# A three-helix minibinder against a Rhynchospora histidine-containing phosphotransfer protein

The starting design is a 67-residue minibinder whose three helices all touch a largely helical surface of the target, a histidine-containing phosphotransfer protein from Rhynchospora. All structures and binding outcomes here are computed predictions, not laboratory measurements.

Target sequence: MEQMLKKYNGMKAALFHEGFLDETFKKLEGMRDDKNPEFPFEMLSIFLMNATTMLPDLRRAVTPSTEDVSRADALVHDIKGICLSIGAMRIKNVAETFRLYFLANNIKGCIATAHQLMDEYSLFKQRIVSLMKLSEKIVSAGGKLT

Starting design: SKEEEKEEALEKALRAFRPFKAIVESNDFIDFVFAFLDGDVDLDSPIVVILSSLASLILSFLARYLS

Co-folded model of the target and the binder:
């Protein structure tokens, strides 16, 4: 039990240090209560579902045969918006870079940055799923997450 | 007031979360998401479309609350 809690706390601290999560997520953690003990993970799960449904459209929009950079911009804007709800800082920053290229009419920059956004999301997803799976092991073994 | 608007946004987020949880069954919620992320669920299915719309609403209102 102590080993799992130490690993969990270390993983979460690393997520903040590496910028995968920011202070907005700490506000979200503060909303946990007896009626909603898993609220932050429920919101992360909803984020992961929502962002994952957008990725096929984004990939299509930056694929040469179906390229639509205006559509990509709309999708990236929506992804940035949902990042704000859970504090996904690294993905938000890439989305802001995409917008700068879009406003500059730099199509190659838009395409490269959209691929960077998809890569950042893949990293975020892997890190969050690992944290959530460890939290499930702790809770099912009778531990408490604080 | 600004505090009233934030409280209203939180209420709207929780109100949208209720049907989301009902569709997924709250006790299996995170496990459902894992199956979804592993590709075990069709992204074009009517249920996923409904869940995606609710997810967007929940997150939009939550962002307003936390802003």
């Amino acid at each position: 039990m102590e080993q799992m809690l130490k690993k969990y706390n270390g993983m979460k601290a690393a997520l903040f240090h590496e910028g995968f999560l920011d202070e907005t997520f700490k506000k979200l953690e503060g909303m946990r209560d007896d009626k909603n003990p898993e609220f932050p993970f429920e919101m992360l799960s909803i984020f992961l579902m929502n962002a994952t449904t957008m990725l096929p459209d984004l990939r299509r929009a930056v694929t040469p045969s179906t390229e639509d950079v205006s559509r990509a911009d709309a999708l990236v804007h929506d992804i940035k918006g949902i990042c704000l709800s859970i504090g996904a800082m690294r993905i938000k920053n890439v989305a802001e870079t995409f917008r700068l290229y879009f406003l500059a009419n730099n199509i190659k920059g838009c395409i490269a940055t959209a691929h960077q956004l998809m890569d950042e999301y893949s990293l975020f997803k892997q890190r969050i799923v690992s944290l959530m799976k460890l939290s499930e092991k702790i809770v099912s073994a009778g531990g408490k997450l604080t | 007031s600004k505090e009233e608007e934030k409280e209203e946004a939180l209420e709207k987020a929780l109100r949208a979360f209720r049907p989301f949880k009902a569709i997924v069954e709250s006790n299996d919620f995170i496990d459902f998401v894992f199956a979804f992320l592993d590709g075990d669920v069709d992204l074009d299915s009517p249920i996923v479309v409904i869940l995606s719309s609710l997810a967007s609403l929940i997150l939009s209102f939550l962002a307003r609350y936390l802003s």

The binder's helices converge on the target helix bearing Met43, Ile46 and Met49. Binder helix 1 offers Phe17 and Phe20, plus a salt bridge from Lys21 to target Glu42. Helix 2 runs past target Ser45 and Thr52, reaching across to Val129 and Met132. Helix 3 extends from target Asn50 past Ser85 to Leu28 and Met31.

## Mutant 1

With asparagine in place of Phe17 and aspartate in place of Tyr65, the binder comes out far behind the start in the prediction. Phe17 covers target Glu42, Met43 and Ile46, and Tyr65 rests on target Met31. The mutant cannot be reliably placed, probably because small polar groups cover these largely greasy patches poorly.

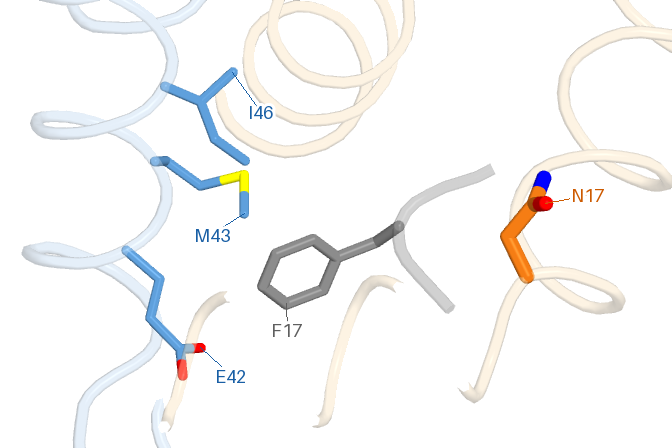
Asparagine in place of Phe17, overlaid on the earlier pose near target Glu42, Met43 and Ile46, with the old side chain gray, the new orange and target residues blue. Dashes in these pictures mark polar contacts in a single prediction; only those that persist from model to model count as bonds in the text.

## Mutant 2

Lysine in place of Leu59 and glutamate in place of Leu62 leave the design far behind in the prediction. Between them, the leucines meet target Leu28, Met43, Ile46, Phe47 and Ile82. No dependable pose emerges, and burying charges there is the likely cost.

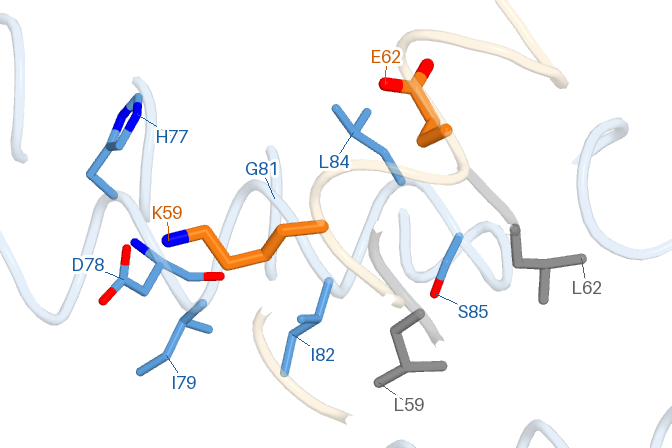
Lysine and glutamate in place of Leu59 and Leu62, overlaid on the earlier pose near target Ile82, Leu84 and Ser85.

## Mutant 3

Tyrosine in place of Phe36, with lysine in place of Val48, comes out ahead in the prediction, and both swaps are carried forward. Phe36 touches target Met49, Thr52 and Thr53, whereas the tyrosine keeps only Met49. Lys48 loses the valine's glancing contact with Thr53, and binder Phe32 loosens from Met49. These contacts don't explain the gain, though both new residues should tolerate water better.

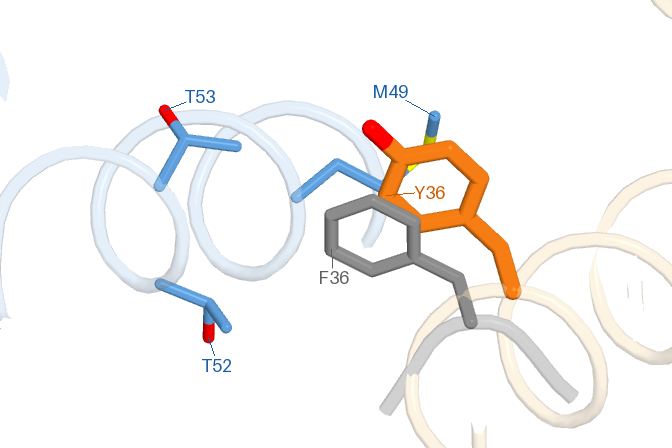
Tyrosine in place of Phe36, beside target Met49, Thr52 and Thr53.

## Mutant 4

Tryptophan in place of Tyr65 and phenylalanine in place of Leu66 come out behind the best design so far in the prediction. The tryptophan only grazes the tyrosine's partner, target Met31. Phe66 adds target Met31 and Ser85 to the leucine's contacts but loses its backbone hydrogen bond with target Lys27. Extra bulk may fit this helix end less well.

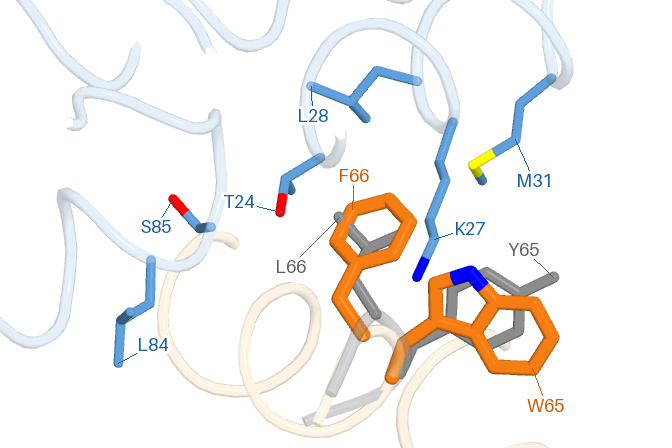
Tryptophan and phenylalanine in place of Tyr65 and Leu66, near target Lys27, Leu28 and Met31.

## Mutant 5

Given leucine in place of Asp28 and glutamine in place of Phe29, the design falls far behind in the prediction. The like-charge pairings of binder Asp28 and Asp31 with target Glu136 disappear. But Phe29 lies across target Glu42, Ser45 and Ile46, and neither replacement holds on to the target. Losing the ring plausibly outweighs any electrostatic relief.

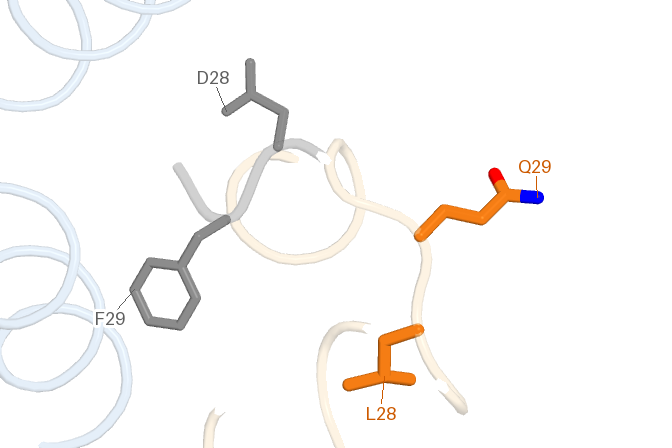
Leucine and glutamine in place of Asp28 and Phe29, with the old binder overlaid on the new pose and no target residue near enough to draw.

## Mutant 6

This mutant has asparagine in place of Asp31 and tyrosine in place of Leu66, and the prediction puts it far behind. Asn31 escapes the repulsion from target Glu136. Tyr66 hydrogen-bonds to the backbone of target Thr24 but gives up target Leu28 and the bond to Lys27. Binder Phe17, Phe29 and Leu59 each lose a contact with the central target helix, suggesting a shift that new contacts elsewhere fail to repay.

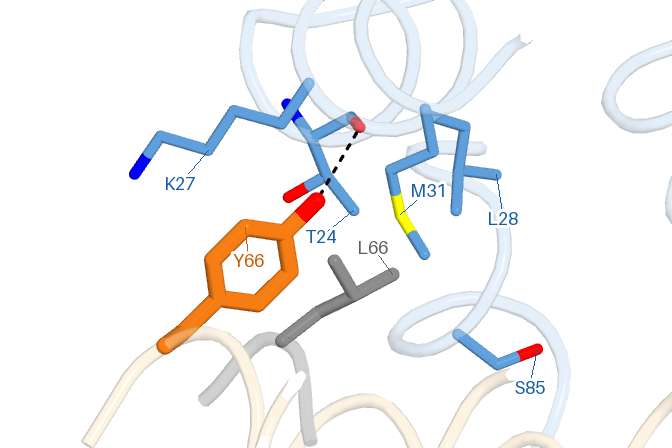
Tyrosine in place of Leu66, near target Thr24, Lys27 and Leu28.

## Mutant 7

Leucine in place of Val33 and valine in place of Ile58 come out far behind in the prediction. Val33 sits against target Ser45 and Met49, and Ile58 against target Met43 and Ile46. The mutant finds no convincing pose, so this region may be too snug for even modest changes of size.

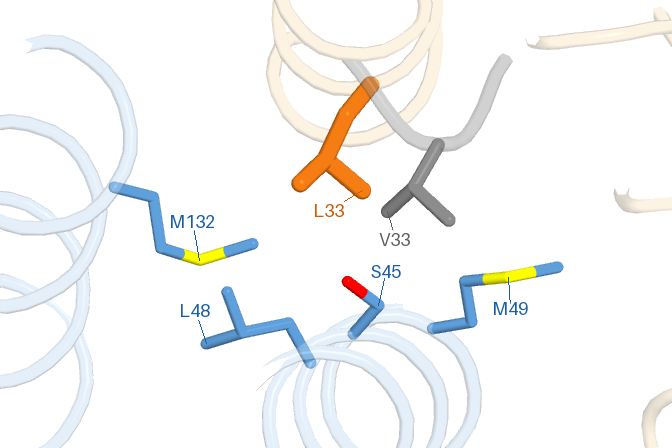
Leucine in place of Val33, near target Ser45, Leu48 and Met49.

## Mutant 8

The prediction places leucine in place of Phe34, with valine in place of Ala55, far behind. Leu34 retains the ring's partners, target Val129, Met132 and Lys133. Val55 keeps target Asn50 and adds Ile46, while binder Ala63 loses a contact with target Leu84. Such small contact changes don't account for the drop.

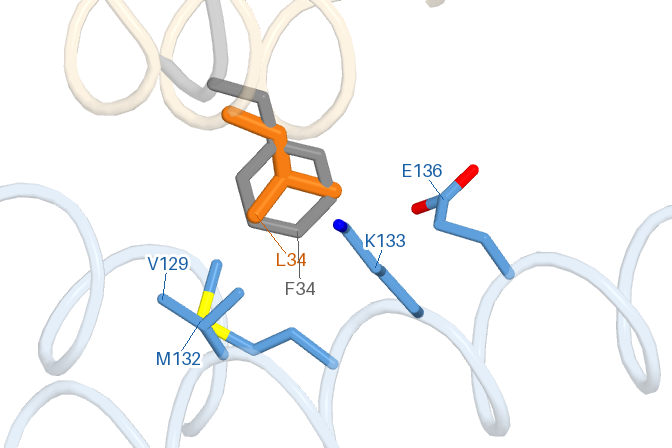
Leucine in place of Phe34, facing target Val129, Met132 and Lys133.

## Mutant 9

Phenylalanine in place of Tyr36 and lysine in place of Ile58 put the binder far behind in the prediction, with no reliable pose. The first swap restores the starting ring beside target Met49. The second brings a charge to target Met43 and Ile46, chemically the likelier problem, although neither swap is tested alone.

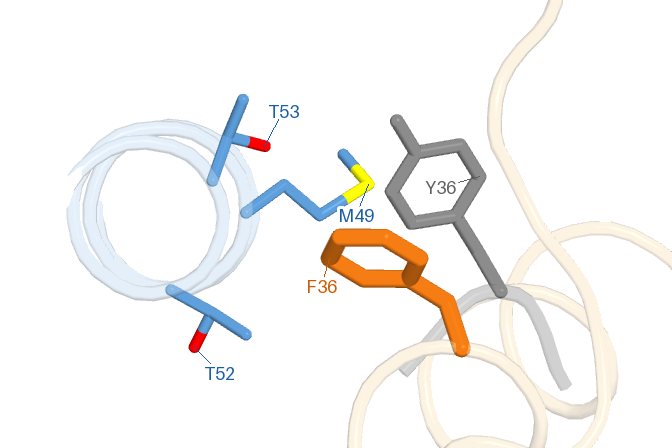
Phenylalanine in place of Tyr36, near target Met49, Thr52 and Thr53.

## Mutant 10

With leucine in place of Phe32 and glutamate in place of Leu62, the predicted result is far behind. Phe32 only brushes target Met49, whereas Leu62 nestles against target Leu28 and Met43. As in mutant 2, which shares this glutamate, the pose is unresolved, suggesting that the hydrophobic site resists a carboxylate.

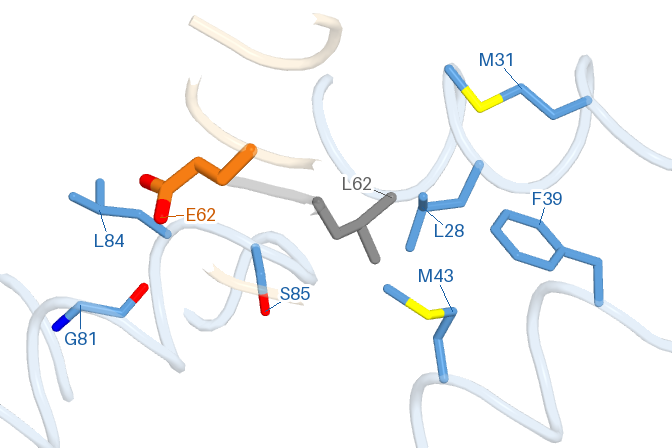
Glutamate in place of Leu62, near target Leu28, Met31, Phe39 and Met43.

## Mutant 11

Phenylalanine in place of both Tyr36 and Leu62 comes out far behind in the prediction. Phe36 keeps target Met49 and regains Thr53. Phe62 retains target Met43 but trades Leu28 and Ser85 for Phe39. Shape may matter alongside hydrophobicity at binder position 62, though the lost hydroxyl at 36 could contribute.

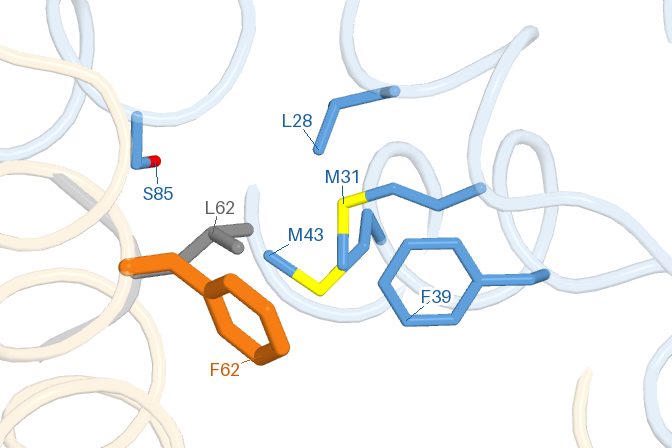
Phenylalanine in place of Leu62, near target Leu28, Phe39 and Met43.

## Mutant 12

Alanine in place of Leu37 and glycine in place of Ser52 land far behind in the prediction, without a settled pose. Leu37 reaches target Leu48, Thr52 and Lys125, while Ser52 skims target Asn50 and Thr53. Alanine probably leaves a gap, and glycine may loosen binder helix 3.

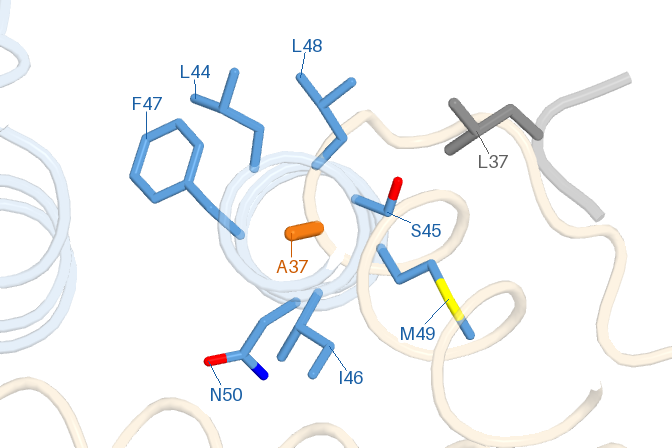
Alanine in place of Leu37, overlaid on the earlier pose near target Leu48 and Met49.

## Mutant 13

Tyrosine in place of Leu37, with methionine in place of Leu66, comes out far behind in the prediction and cannot be placed with confidence. The ring may crowd the leucine's site by target Leu48 and Thr52. Alternatively, flexible methionine may fit target Thr24, Lys27 and Leu28 less well than Leu66 does.

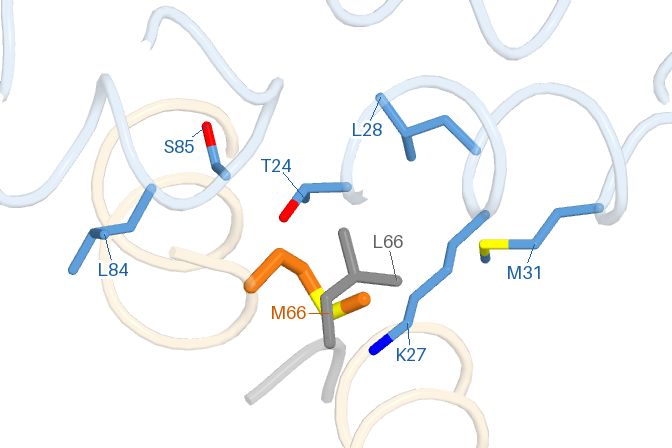
Methionine in place of Leu66, overlaid on the earlier pose near target Thr24, Lys27 and Leu28.

## Mutant 14

With lysine in place of Ala35 and isoleucine in place of Leu37, the prediction puts the mutant ahead, making it the best design so far. Neither alanine nor lysine engages the target. Ile37 keeps target Leu48, Thr52 and Lys125 and adds a backbone hydrogen bond with Lys125.

Binder Tyr36 and Ser52 now hydrogen-bond to target Thr53 and Asn50 respectively, and binder Asp31 no longer sits close to target Glu136. Binder Leu59 and Ala63 each shed a contact. Better seating is a plausible explanation, but neither swap can be credited alone.

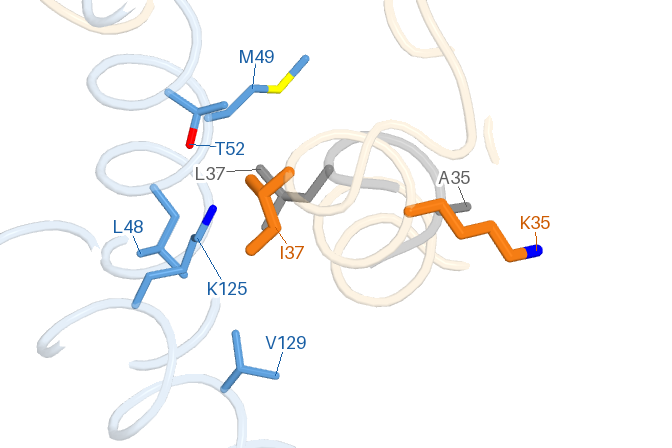
Isoleucine and lysine in place of Leu37 and Ala35, near target Leu48, Thr52 and Lys125.

## Mutant 15

Methionine in place of Phe17 and alanine in place of Val24 fall far behind the best design so far in the prediction. Met17 still touches target Glu42, Met43 and Ile46, while Ala24 loses the valine's faint contact with target Met49. Helix 1 rearranges its contacts around target Met31 and Phe39, and binder Ile58 leaves Ile46. The rigid ring may help hold the arrangement together.

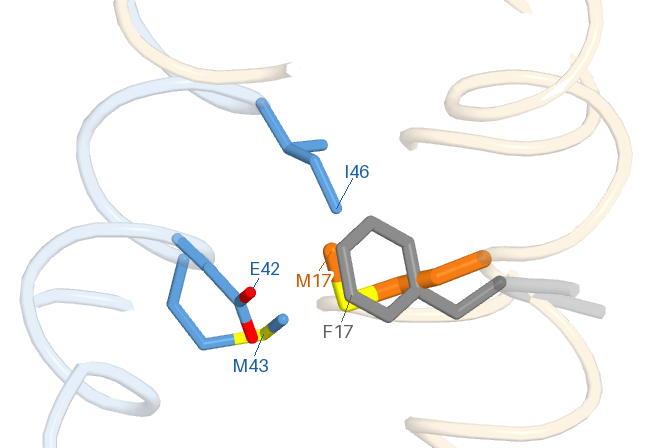
Methionine in place of Phe17, against target Glu42, Met43 and Ile46.

## Mutant 16

The prediction leaves tyrosine in place of Ser52, with histidine in place of Ala63, far behind. Tyr52 leans on target Met54, and the hydrogen bonds from binder Ser52 and Ser56 to target Asn50 both vanish. His63 loses the alanine's contact with target Ser85. The larger side chains may keep helix 3 from settling closely.

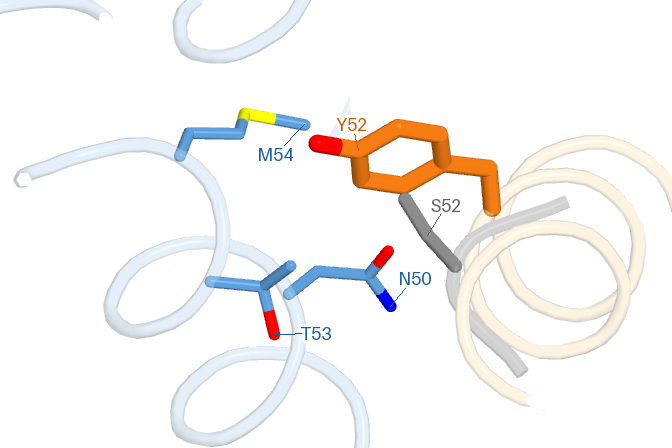
Tyrosine in place of Ser52, near target Asn50, Thr53 and Met54.

## Mutant 17

Methionine in place of Leu59 and histidine in place of Ala63 come out far behind in the prediction. Met59 keeps the leucine's partners, adding target Met43 and a backbone hydrogen bond with Ser85. His63 touches target Leu84 as well as Ser85. Binder Ser52, however, loses its bond to target Asn50, so the added contacts may come at the expense of overall fit.

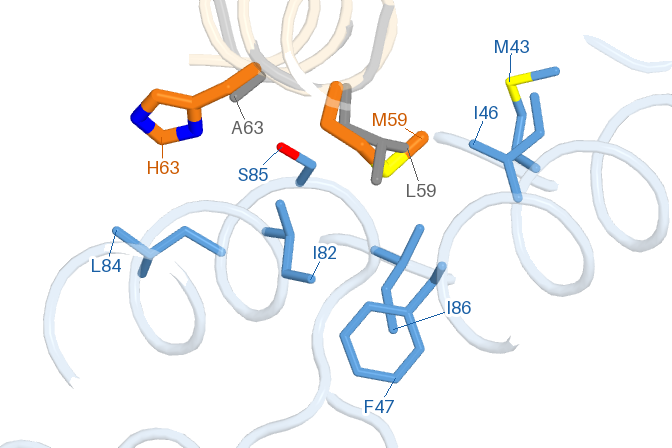
Methionine and histidine in place of Leu59 and Ala63, near target Met43, Ile82, Leu84 and Ser85.

## Mutant 18

Carrying phenylalanine in place of Asp28 and alanine in place of Ser52, the binder comes out far behind in the prediction, its pose uncertain. The swaps remove a charge near target Glu136 and the hydroxyl that bonds to target Asn50. That hydroxyl may matter, or the binder's loop may need its aspartate to keep its shape.

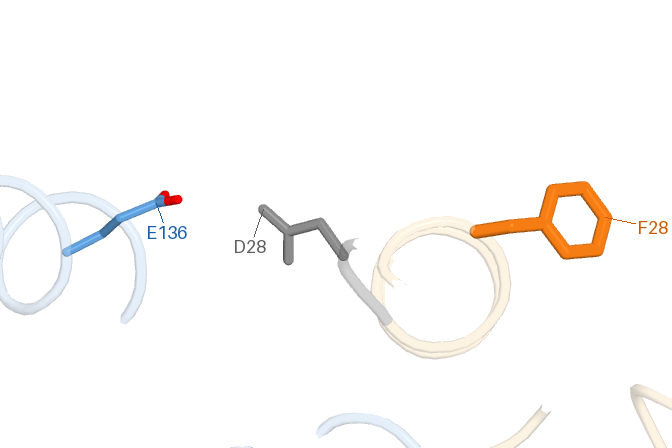
Phenylalanine in place of Asp28, overlaid on the earlier pose near target Glu136.

## Mutant 19

Aspartate in place of Phe29 and leucine in place of Phe32 end up far behind in the prediction. Neither maintains contact with the target. Binder Phe17 slides from target Glu42 and Met43 to Met49, and binder Arg18 forms a salt bridge with Glu42. As in mutant 5, losing the Phe29 ring seems to unseat the binder, here perhaps worsened by a negative charge near Glu42.

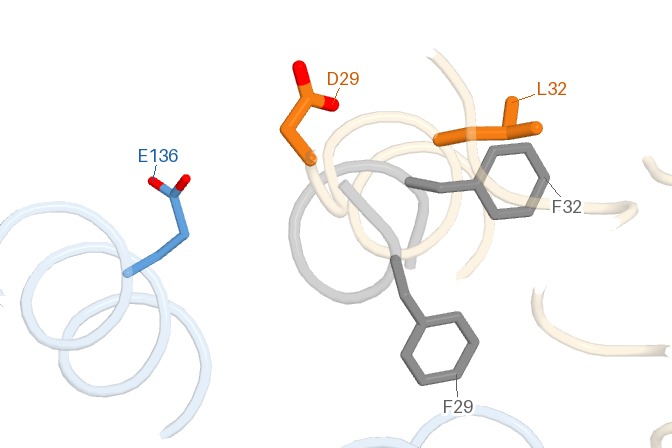
Aspartate and leucine in place of Phe29 and Phe32, with the old binder overlaid on the new pose and target Glu136 drawn.

## What the target asks of a binder

Mutant 14 is the best design overall, ahead of the start in the prediction and with a confidently modelled interface. It differs from the start at Lys35, Tyr36, Ile37 and Lys48.

Final design: SKEEEKEEALEKALRAFRPFKAIVESNDFIDFVFKYIDGDVDLDSPIKVILSSLASLILSFLARYLS

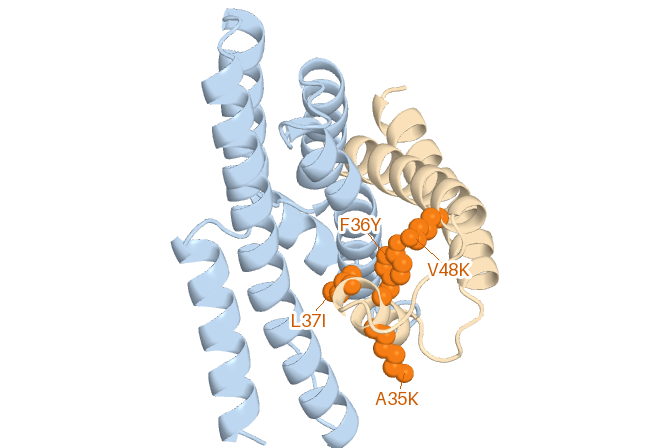
The final complex, with the target pale blue, the binder pale orange and side chains that differ from the start as orange spheres.

Because the swaps come in pairs, preferences at single positions are inferences. The predictions favor closely fitted hydrophobic cover over target Met43, Ile46 and Met49, supplied by aromatic Phe17, Phe20 and Phe29 and aliphatic Val33, Ile58, Leu59 and Leu62 on the binder. On the flanks they favor binder Phe34 against target Val129 and Met132, a medium branched residue like Ile37 by target Leu48, and binder Tyr65 and Leu66 by target Met31 and Lys27.

At the polar rim, the favored design uses hydroxyls: Tyr36 for target Thr53, and Ser52 and Ser56 for target Asn50. It also keeps small residues at binder positions 55 and 63, and Lys21 opposite target Glu42.

The predictions argue against putting charges or small polar groups into the hydrophobic center, adding bulk along helix 3, and sacrificing a well-fitted contact to relieve repulsion at target Glu136.